Side-chain substitutions in a nanobody modeled against an ABM domain-containing protein

The starting design was a 122-residue nanobody (VHH) that had no dependable placement on its target, an ABM domain-containing protein. All structures and effects on binding described here were computed, and none has been checked by experiment.

Target sequence: MSVMVIACYRPKPGKDAELLALMKTHLPTLRAEGLVGEGPALCGRAGDGTFVEVFAWKSQEAIDAAHENPAVQEMWGAYAEVCDYVTIGDLAEAKQMFSPFTPVDLS

Starting nanobody sequence: EVQLVESGGGLVQPGGSLRLSCAASGFTFSRFDMSWVRQAPGKGLEWIGRINSRGSTDYNPSLKSLVTISRDNSKNTLYLQMNSLRAEDTATYYCARIRMSIFGPSGTLDIWGQGTTVTVSS

Co-folded model of the target and the binder:
Amino acid sequence: MSVMVIACYRPKPGKDAELLALMKTHLPTLRAEGLVGEGPALCGRAGDGTFVEVFAWKSQEAIDAAHENPAVQEMWGAYAEVCDYVTIGDLAEAKQMFSPFTPVDLS
Amino acid sequence: EVQLVESGGGLVQPGGSLRLSCAASGFTFSRFDMSWVRQAPGKGLEWIGRINSRGSTDYNPSLKSLVTISRDNSKNTLYLQMNSLRAEDTATYYCARIRMSIFGPSGTLDIWGQGTTVTVSS
């Protein structure tokens, strides 16, 4: 059963462009490894500069397999150098009835 | 079958230098971040530093001037160069693989070597 997630990446100081470049390869990498379907991610930006990415894993098993997948491990290592992961609940927008984010084009 | 095997430990005089090696097998070494950790006799674990898959490093600030971590992805080997060794650098040195997770920004050390012992003594 598919699992939809909301991933929040707060760029480290001076790393916005580097993080955005990594985000453009995120779903393509996961798709090449058979971990997600063909649907696009939706991406937005919070007022504090945090990027928000909404996408779906094929299954919980795909999420688990990602943790053993060398290509994914390399990609997540690169993310760790340029951002901190935060929760959707850490964002001020999450307190509004409709959480408004500025659209970000990942194409 | 995933293995990390350290070598290059031994007896060295104060002020000396030593290069430790860590041979990796059973996984795609070039795609994983790696770490060195040491444990002095009777003490807890002390993190030395890490190196990402592309060769960029981050060190324990207290050890930064004494150590250099490098890797050779074509040989599946991680290295620790230590210079100006002192008696307090006597320890067992471990290499470890970093496993990244979607549940946190820092990885965990999931696979460890058996360690190699360095003794600094005159």
């Amino acid at each position: 059963m598919s699992v939809m997630v909301i991933a929040c990446y707060r760029p480290k100081p001076g790393k916005d462009a580097e993080l955005l470049a990594l985000m453009k390869t995120h779903l393509p990498t996961l798709r090449a490894e058979g971990l997600v379907g063909e649907g696009p991610a939706l991406c937005g930006r919070a007022g504090d500069g945090t990027f928000v990415e909404v996408f779906a894993w094929k299954s919980q098993e795909a999420i688990d397999a990602a943790h053993e997948n060398p290509a994914v491990q390399e990609m997540w290592g690169a993310y760790a150098e340029v951002c901190d992961y935060v929760t959707i609940g850490d964002l001020a927008e999450a307190k509004q009835m409709f959480s408004p984010f500025t659209p970000v084009d990942l194409s | 079958e995933v293995q990390l095997v350290e070598s290059g430990g031994g007896l060295v005089q104060p002020g000396g230098s030593l290069r430790l090696s860590c041979a990796a097998s059973g996984f795609t070494f070039s795609r994983f971040d790696m770490s060195w950790v040491r444990q002095a006799p009777g003490k807890g674990l002390e993190w030395i530093g890490r190196i990402n898959s592309r060769g960029s490093t981050d060190y324990n600030p207290s050890l930064k001037s004494l150590v250099t971590i490098s890797r050779d992805n074509s040989k599946n080997t991680l290295y620790l160069q230590m210079n100006s060794l002192r008696a307090e650098d006597t320890a067992t040195y471990y290499c470890a693989r970093i496993r990244m997770s979607i549940f946190g920004p820092s990885g965990t050390l999931d696979i460890w070597g058996q360690g190699t012992t360095v003794t600094v003594s005159s």

Residues are numbered sequentially along each chain, not by an antibody scheme. Every substitution was made in the nanobody, whose binding loops are CDR1, CDR2 and CDR3, and each mutant was built on and compared with the best design so far.

Mutant R31H, set against the starting design, was worse in predicted binding. The substitution replaced a long, positively charged side chain in CDR1 with a shorter, mostly neutral ring. Neither version could be placed reliably on the target, so the decline could not be traced to a contact.

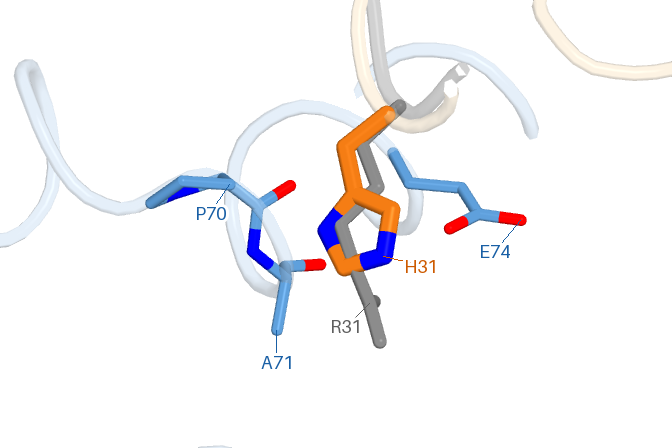
Close-up of R31H, with the old side chain in gray, the new one in orange, and target residues P70, A71 and E74 in blue. Throughout, dashed lines are the polar contacts of just the one model drawn; the text follows the consensus of the predictions, so the two can differ.

In mutant R31W, predicted target binding was diminished. Tryptophan offers a broad aromatic face for packing, but it lacks the charge and flexibility of arginine. The position of the nanobody stayed uncertain, and it was unclear which difference mattered.

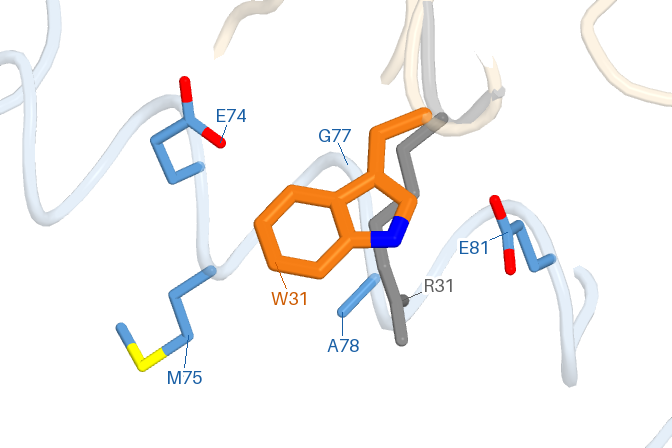
Close-up of R31W with target residues E74, M75, G77, A78 and E81, the old binder laid onto the new pose.

R31Y made modeled binding weaker. Tyrosine, an aromatic ring with a hydrogen-bonding hydroxyl, likewise gave no settled complex. All three ring side chains had fared worse than arginine, which suggested that its charge or reach was useful in this background. R31 was retained.

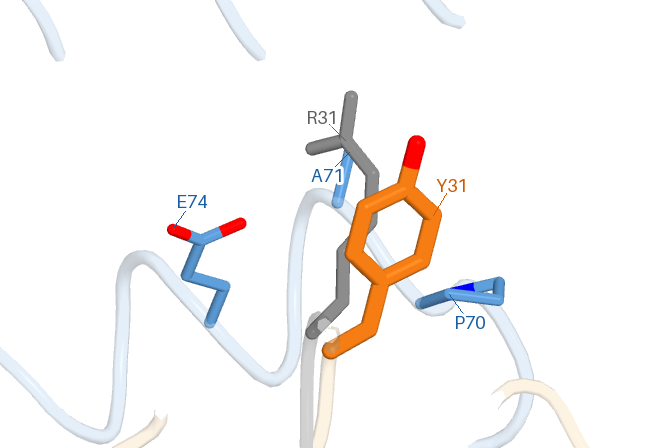
Close-up of R31Y with target residues P70, A71 and E74.

With F32H+S101P, affinity for the target was expected to decrease. The first substitution made a CDR1 ring smaller and more polar, while the second removed a hydroxyl and a backbone NH from CDR3 and restricted the shape of the loop. No trustworthy interface emerged, and the two effects could not be separated.

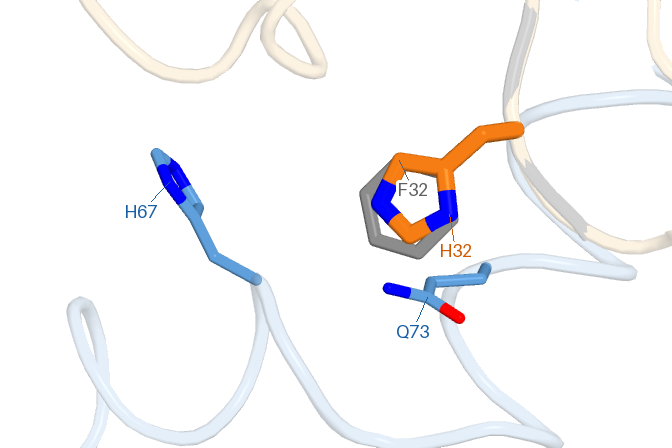
Close-up of F32H with target residues H67 and Q73, the old binder laid onto the new pose.

What R31K+S101G produced was weaker predicted binding. Lysine kept the positive charge in CDR1 but gave up the flat guanidinium group of arginine, and glycine removed a CDR3 side chain and allowed the backbone more freedom. The binding geometry was again unresolved, and the loss could not be assigned to either substitution.

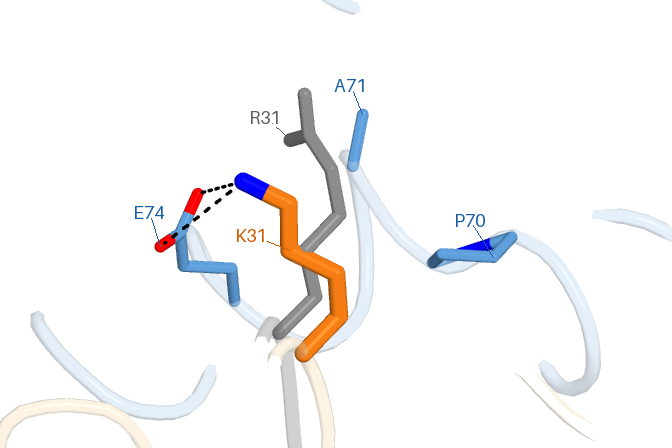
Close-up of R31K with target residues P70, A71 and E74.

Compared with the starting design, R54L+S101M came out worse in modeled binding. Both substitutions exchanged a polar side chain for a hydrophobic one, in CDR2 and CDR3 respectively. Added hydrophobic surface generally helps only where it can be buried against a matching patch, and the models were too uncertain to show whether either residue had one.

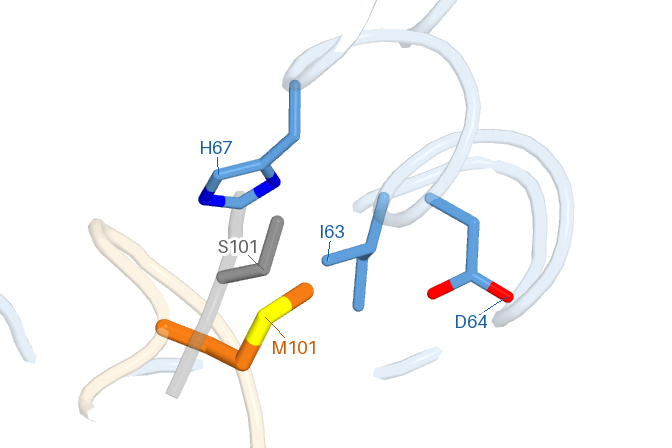
Close-up of S101M with target residues I63, D64 and H67, the old binder laid onto the new pose.

Mutant R54D showed diminished target binding in the prediction. It reversed a charge in CDR2, which could be unfavorable near acidic target residues, but no reliable contacts were available to support that reading. The starting sequence remained the best design so far.

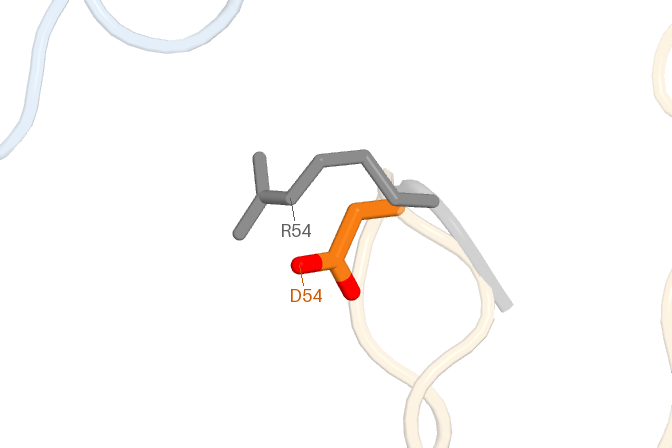
Close-up of R54D, the old binder laid onto the new pose, with no target residue near enough to be drawn.

M100Y made predicted binding far stronger. With methionine at this CDR3 position the nanobody had lacked a defined placement, whereas with tyrosine it settled onto a largely helical surface of the target. Y100 lay against target W76, G77 and A80, and its backbone formed a hydrogen bond to target Q73. Glycine and alanine leave a shallow, open patch on a helix, and a broad side chain plausibly covered that patch beside the tryptophan better than the slimmer methionine could. M100Y was carried forward.

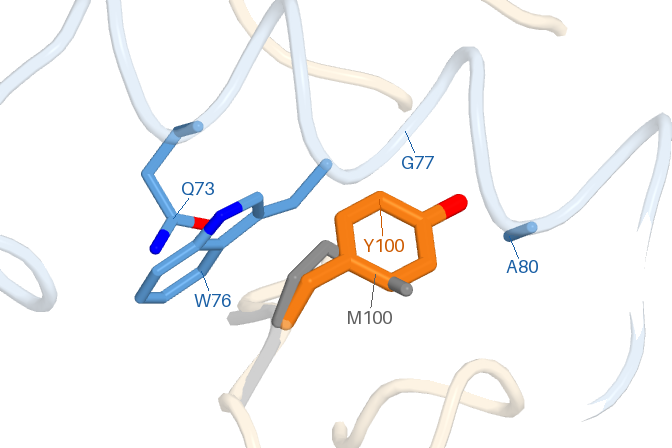
Close-up of M100Y with target residues Q73, W76, G77 and A80.

In the case of N52V, affinity was predicted to decrease. N52 in CDR2 had both touched and hydrogen-bonded to target E81, and valine kept only the nonpolar contact. Nanobody S56 picked up a hydrogen bond to E81, and the negatively charged nanobody D33 was no longer close to that glutamate, but these changes did not make up the difference. The carboxylate of E81 appeared to favor a hydrogen-bond donor at position 52, and asparagine was kept.

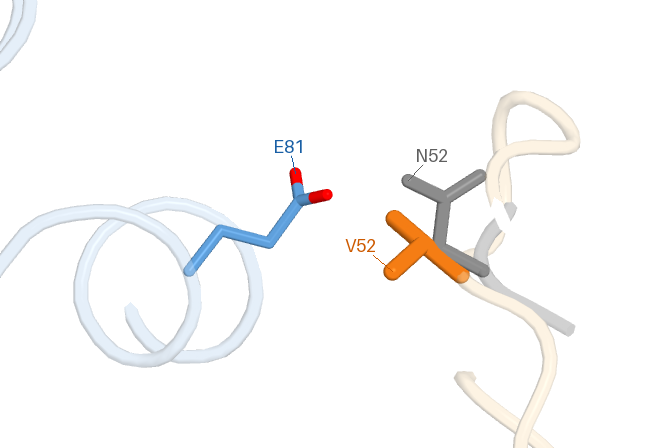
Close-up of N52V with target residue E81.

What Y100R yielded was essentially unaltered binding in the model. Arginine kept the backbone hydrogen bond to target Q73 and rested on target W76, G77 and A80 as tyrosine had. The close approach of nanobody D33 to target E81 disappeared without evident net benefit. An aromatic ring was thus not required at position 100. Tyrosine and arginine are both larger than methionine and both end in a flat group, which may be what this patch rewarded. Y100 stayed in place.

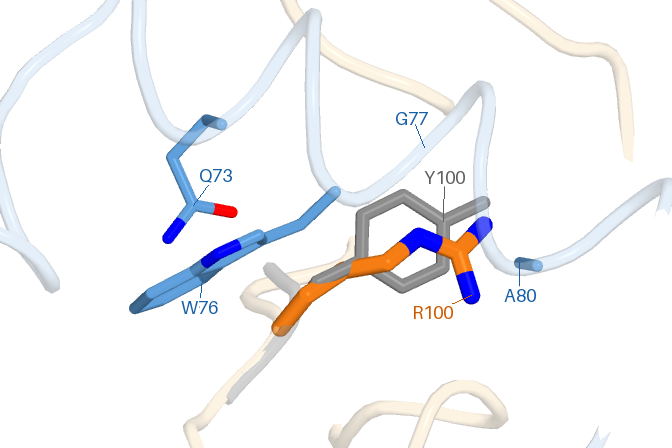
Close-up of Y100R with target residues Q73, W76, G77 and A80.

Mutant F32Y+R99Y, judged against the best design so far, was better in predicted binding. In CDR1, Y32 contacted target P70 and Q73 just as phenylalanine had. In CDR3, R99 had touched target H67, hydrogen-bonded to its backbone and formed a salt bridge with target E68. Y99 gave up those polar interactions and lay against H67 and Q73. Elsewhere, nanobody S53 gained a hydrogen bond and close contact with target E74, and nanobody S101 gained a hydrogen bond to H67.

The improvement may therefore have reflected a better fit across several loops that outweighed the lost salt bridge. Neither substitution was tested alone, so the credit belonged to the pair, and both were carried forward.

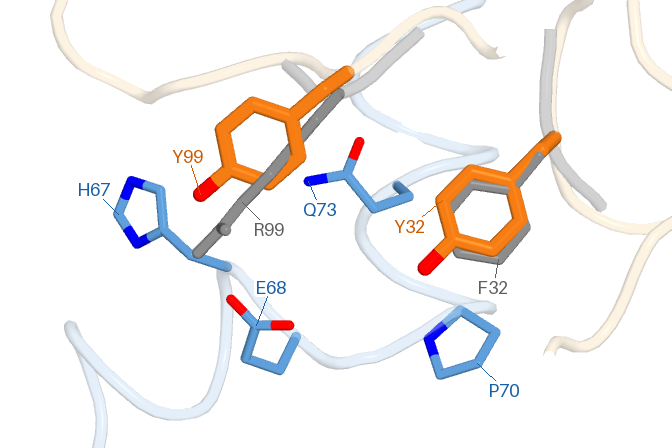
Close-up of F32Y+R99Y with target residues H67, E68, P70 and Q73.

In mutant S53T, predicted target binding was preserved. Threonine retained the hydroxyl of serine, and the CDR2 residue still hydrogen-bonded to and pressed against target E74. The extra methyl group seemed to be accommodated but reached no new partner, and S53 was kept.

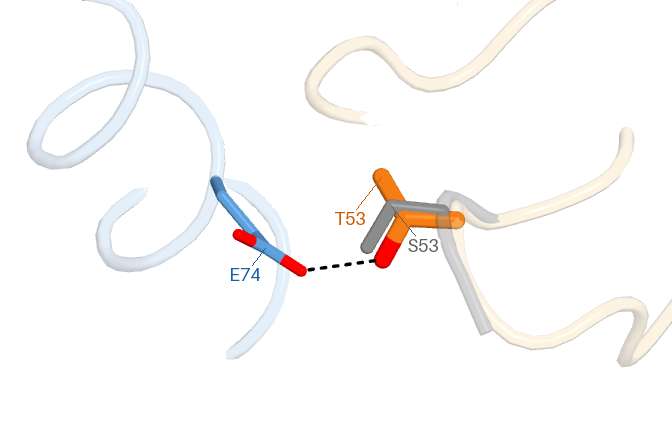
Close-up of S53T with target residue E74.

S101G made computed binding far weaker. Serine had formed a hydrogen bond to target H67, whereas glycine only grazed target H67, W76 and Y85. Nanobody S53 also lost its packing against target E74. The missing hydrogen bond was a likely cause, perhaps compounded by a more flexible CDR3 that held neighboring residues less firmly. Unlike the earlier R31K+S101G mutant, this one isolated position 101 and showed how much a small polar side chain could contribute.

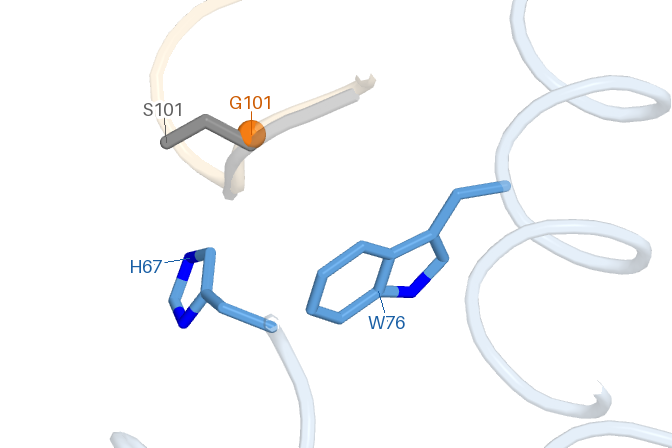
Close-up of S101G with target residues H67 and W76.

With R31H, now made in the best design so far, affinity was expected to stay about the same. R31 had lain across target P70, A71 and E74 and formed a salt bridge with E74. Histidine kept the contact with P70 and made a hydrogen bond to E74, which apparently served about as well. The same substitution had been unfavorable in the starting design, so its effect depended on the surrounding sequence. It was not adopted.

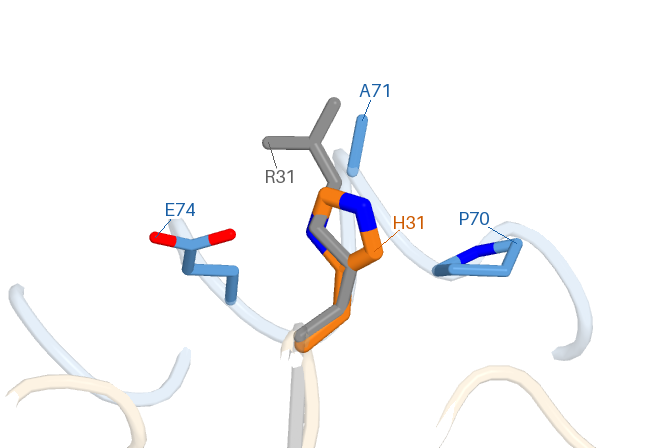
Close-up of R31H with target residues P70, A71 and E74.

What F103Y produced was tighter predicted binding. Phenylalanine at this CDR3 position had made no persistent contact with the target. Tyrosine hydrogen-bonded to target Q60 and D64, as well as to the backbone of D64, and packed against target I63 and H67. The two side chains differ only by a hydroxyl, so that group probably anchored the ring among polar partners and held it against the adjoining helical surface. F103Y was carried forward.

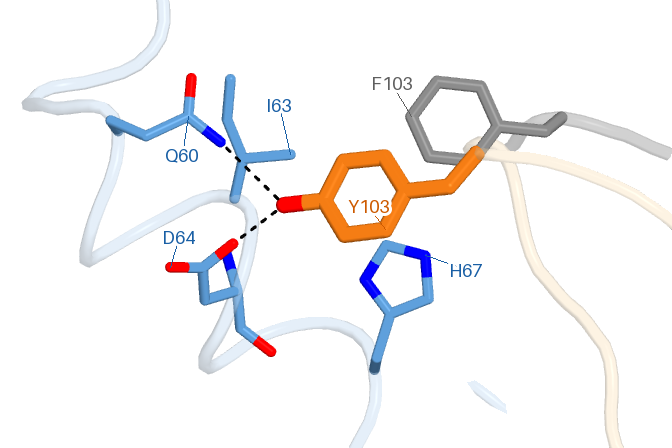
Close-up of F103Y with target residues Q60, I63, D64 and H67.

Relative to the best design so far, R31F+I98T was worse in modeled binding. Phenylalanine still touched target P70 and E74 but lost the contact with A71 and the salt bridge with E74. Position 98 in CDR3 only brushed target Q73, whether it held isoleucine or threonine. A new salt bridge between nanobody R54 and target E81 did not offset the decline. Loss of a polar partner for E74 would fit the tolerance of histidine at position 31, although an effect of I98T on the loop itself could not be excluded. Neither substitution was kept.

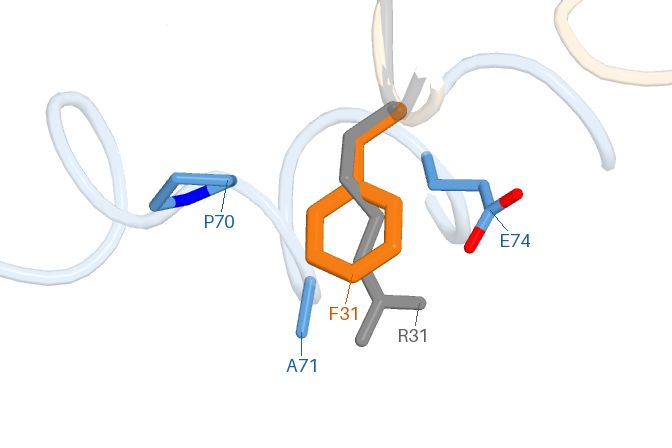
Close-up of R31F with target residues P70, A71 and E74.

Mutant S53A left predicted target binding largely preserved. Alanine remained in contact with target E74 but lost the hydrogen bond that serine had made, while nanobody R54 gained a salt bridge to the same glutamate. Either the hydrogen bond contributed little or the neighboring arginine compensated for it. Serine was retained.

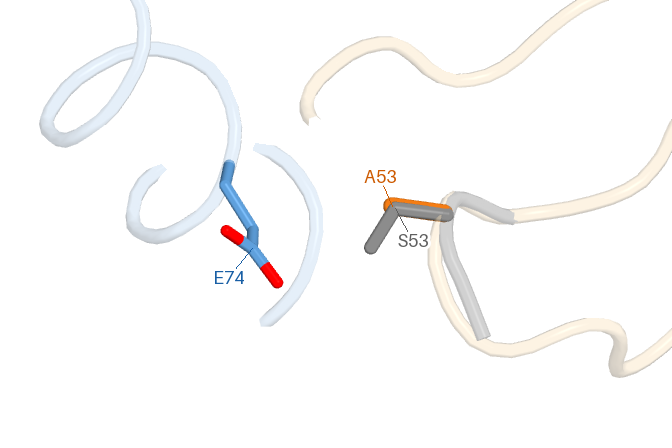
Close-up of S53A with target residue E74.

The best design overall was F32Y+R99Y+M100Y+F103Y. It was predicted to bind far better than the starting design, and its interface was modeled with confidence.

Final nanobody sequence: EVQLVESGGGLVQPGGSLRLSCAASGFTFSRYDMSWVRQAPGKGLEWIGRINSRGSTDYNPSLKSLVTISRDNSKNTLYLQMNSLRAEDTATYYCARIYYSIYGPSGTLDIWGQGTTVTVSS

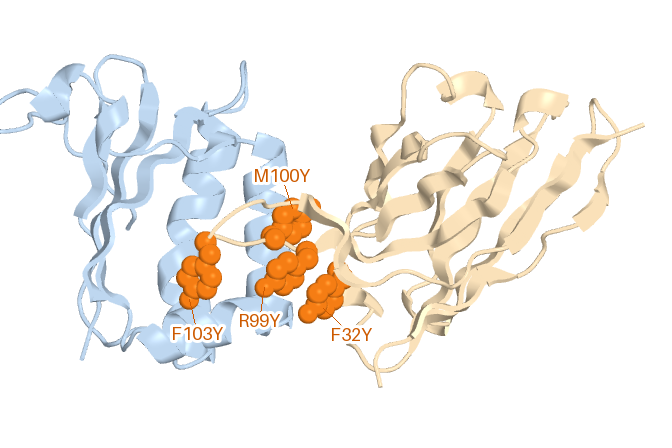
The whole final complex, with the target in pale blue, the nanobody in pale orange, and the side chains that differ from the start as orange spheres.

Taken together, the predictions favored a binder whose CDR3 covered the mainly helical target surface between Q60 and E81. Position 100 called for a large side chain with a flat end, tyrosine or arginine, over target W76, G77 and A80. Position 103 favored tyrosine, whose hydroxyl could reach target Q60 and D64. Target H67 was a focus of the interface, with nanobody Y99, I102 and Y103 lying against it, and S101 and the backbone of I102 hydrogen-bonding to it. Tyrosines at positions 32 and 99, which both met target Q73, were favored as a pair.

In CDR1 and CDR2, the predictions favored polar partners for the target glutamates: arginine at position 31 for E74, with histidine comparable once the interface was established, and asparagine at position 52 for E81. Nanobody T28, R31 and Y32 covered target P70, and position 53 accepted serine, threonine or alanine. Nanobody D33 remained near the like-charged target E81, but no substitution tested it directly. The clearest choices to avoid were methionine at position 100, glycine at 101 and valine at 52. With less certainty, because they were tested in pairs or without a defined complex, the predictions also disfavored large aromatic residues at position 31 and an acidic residue at 54.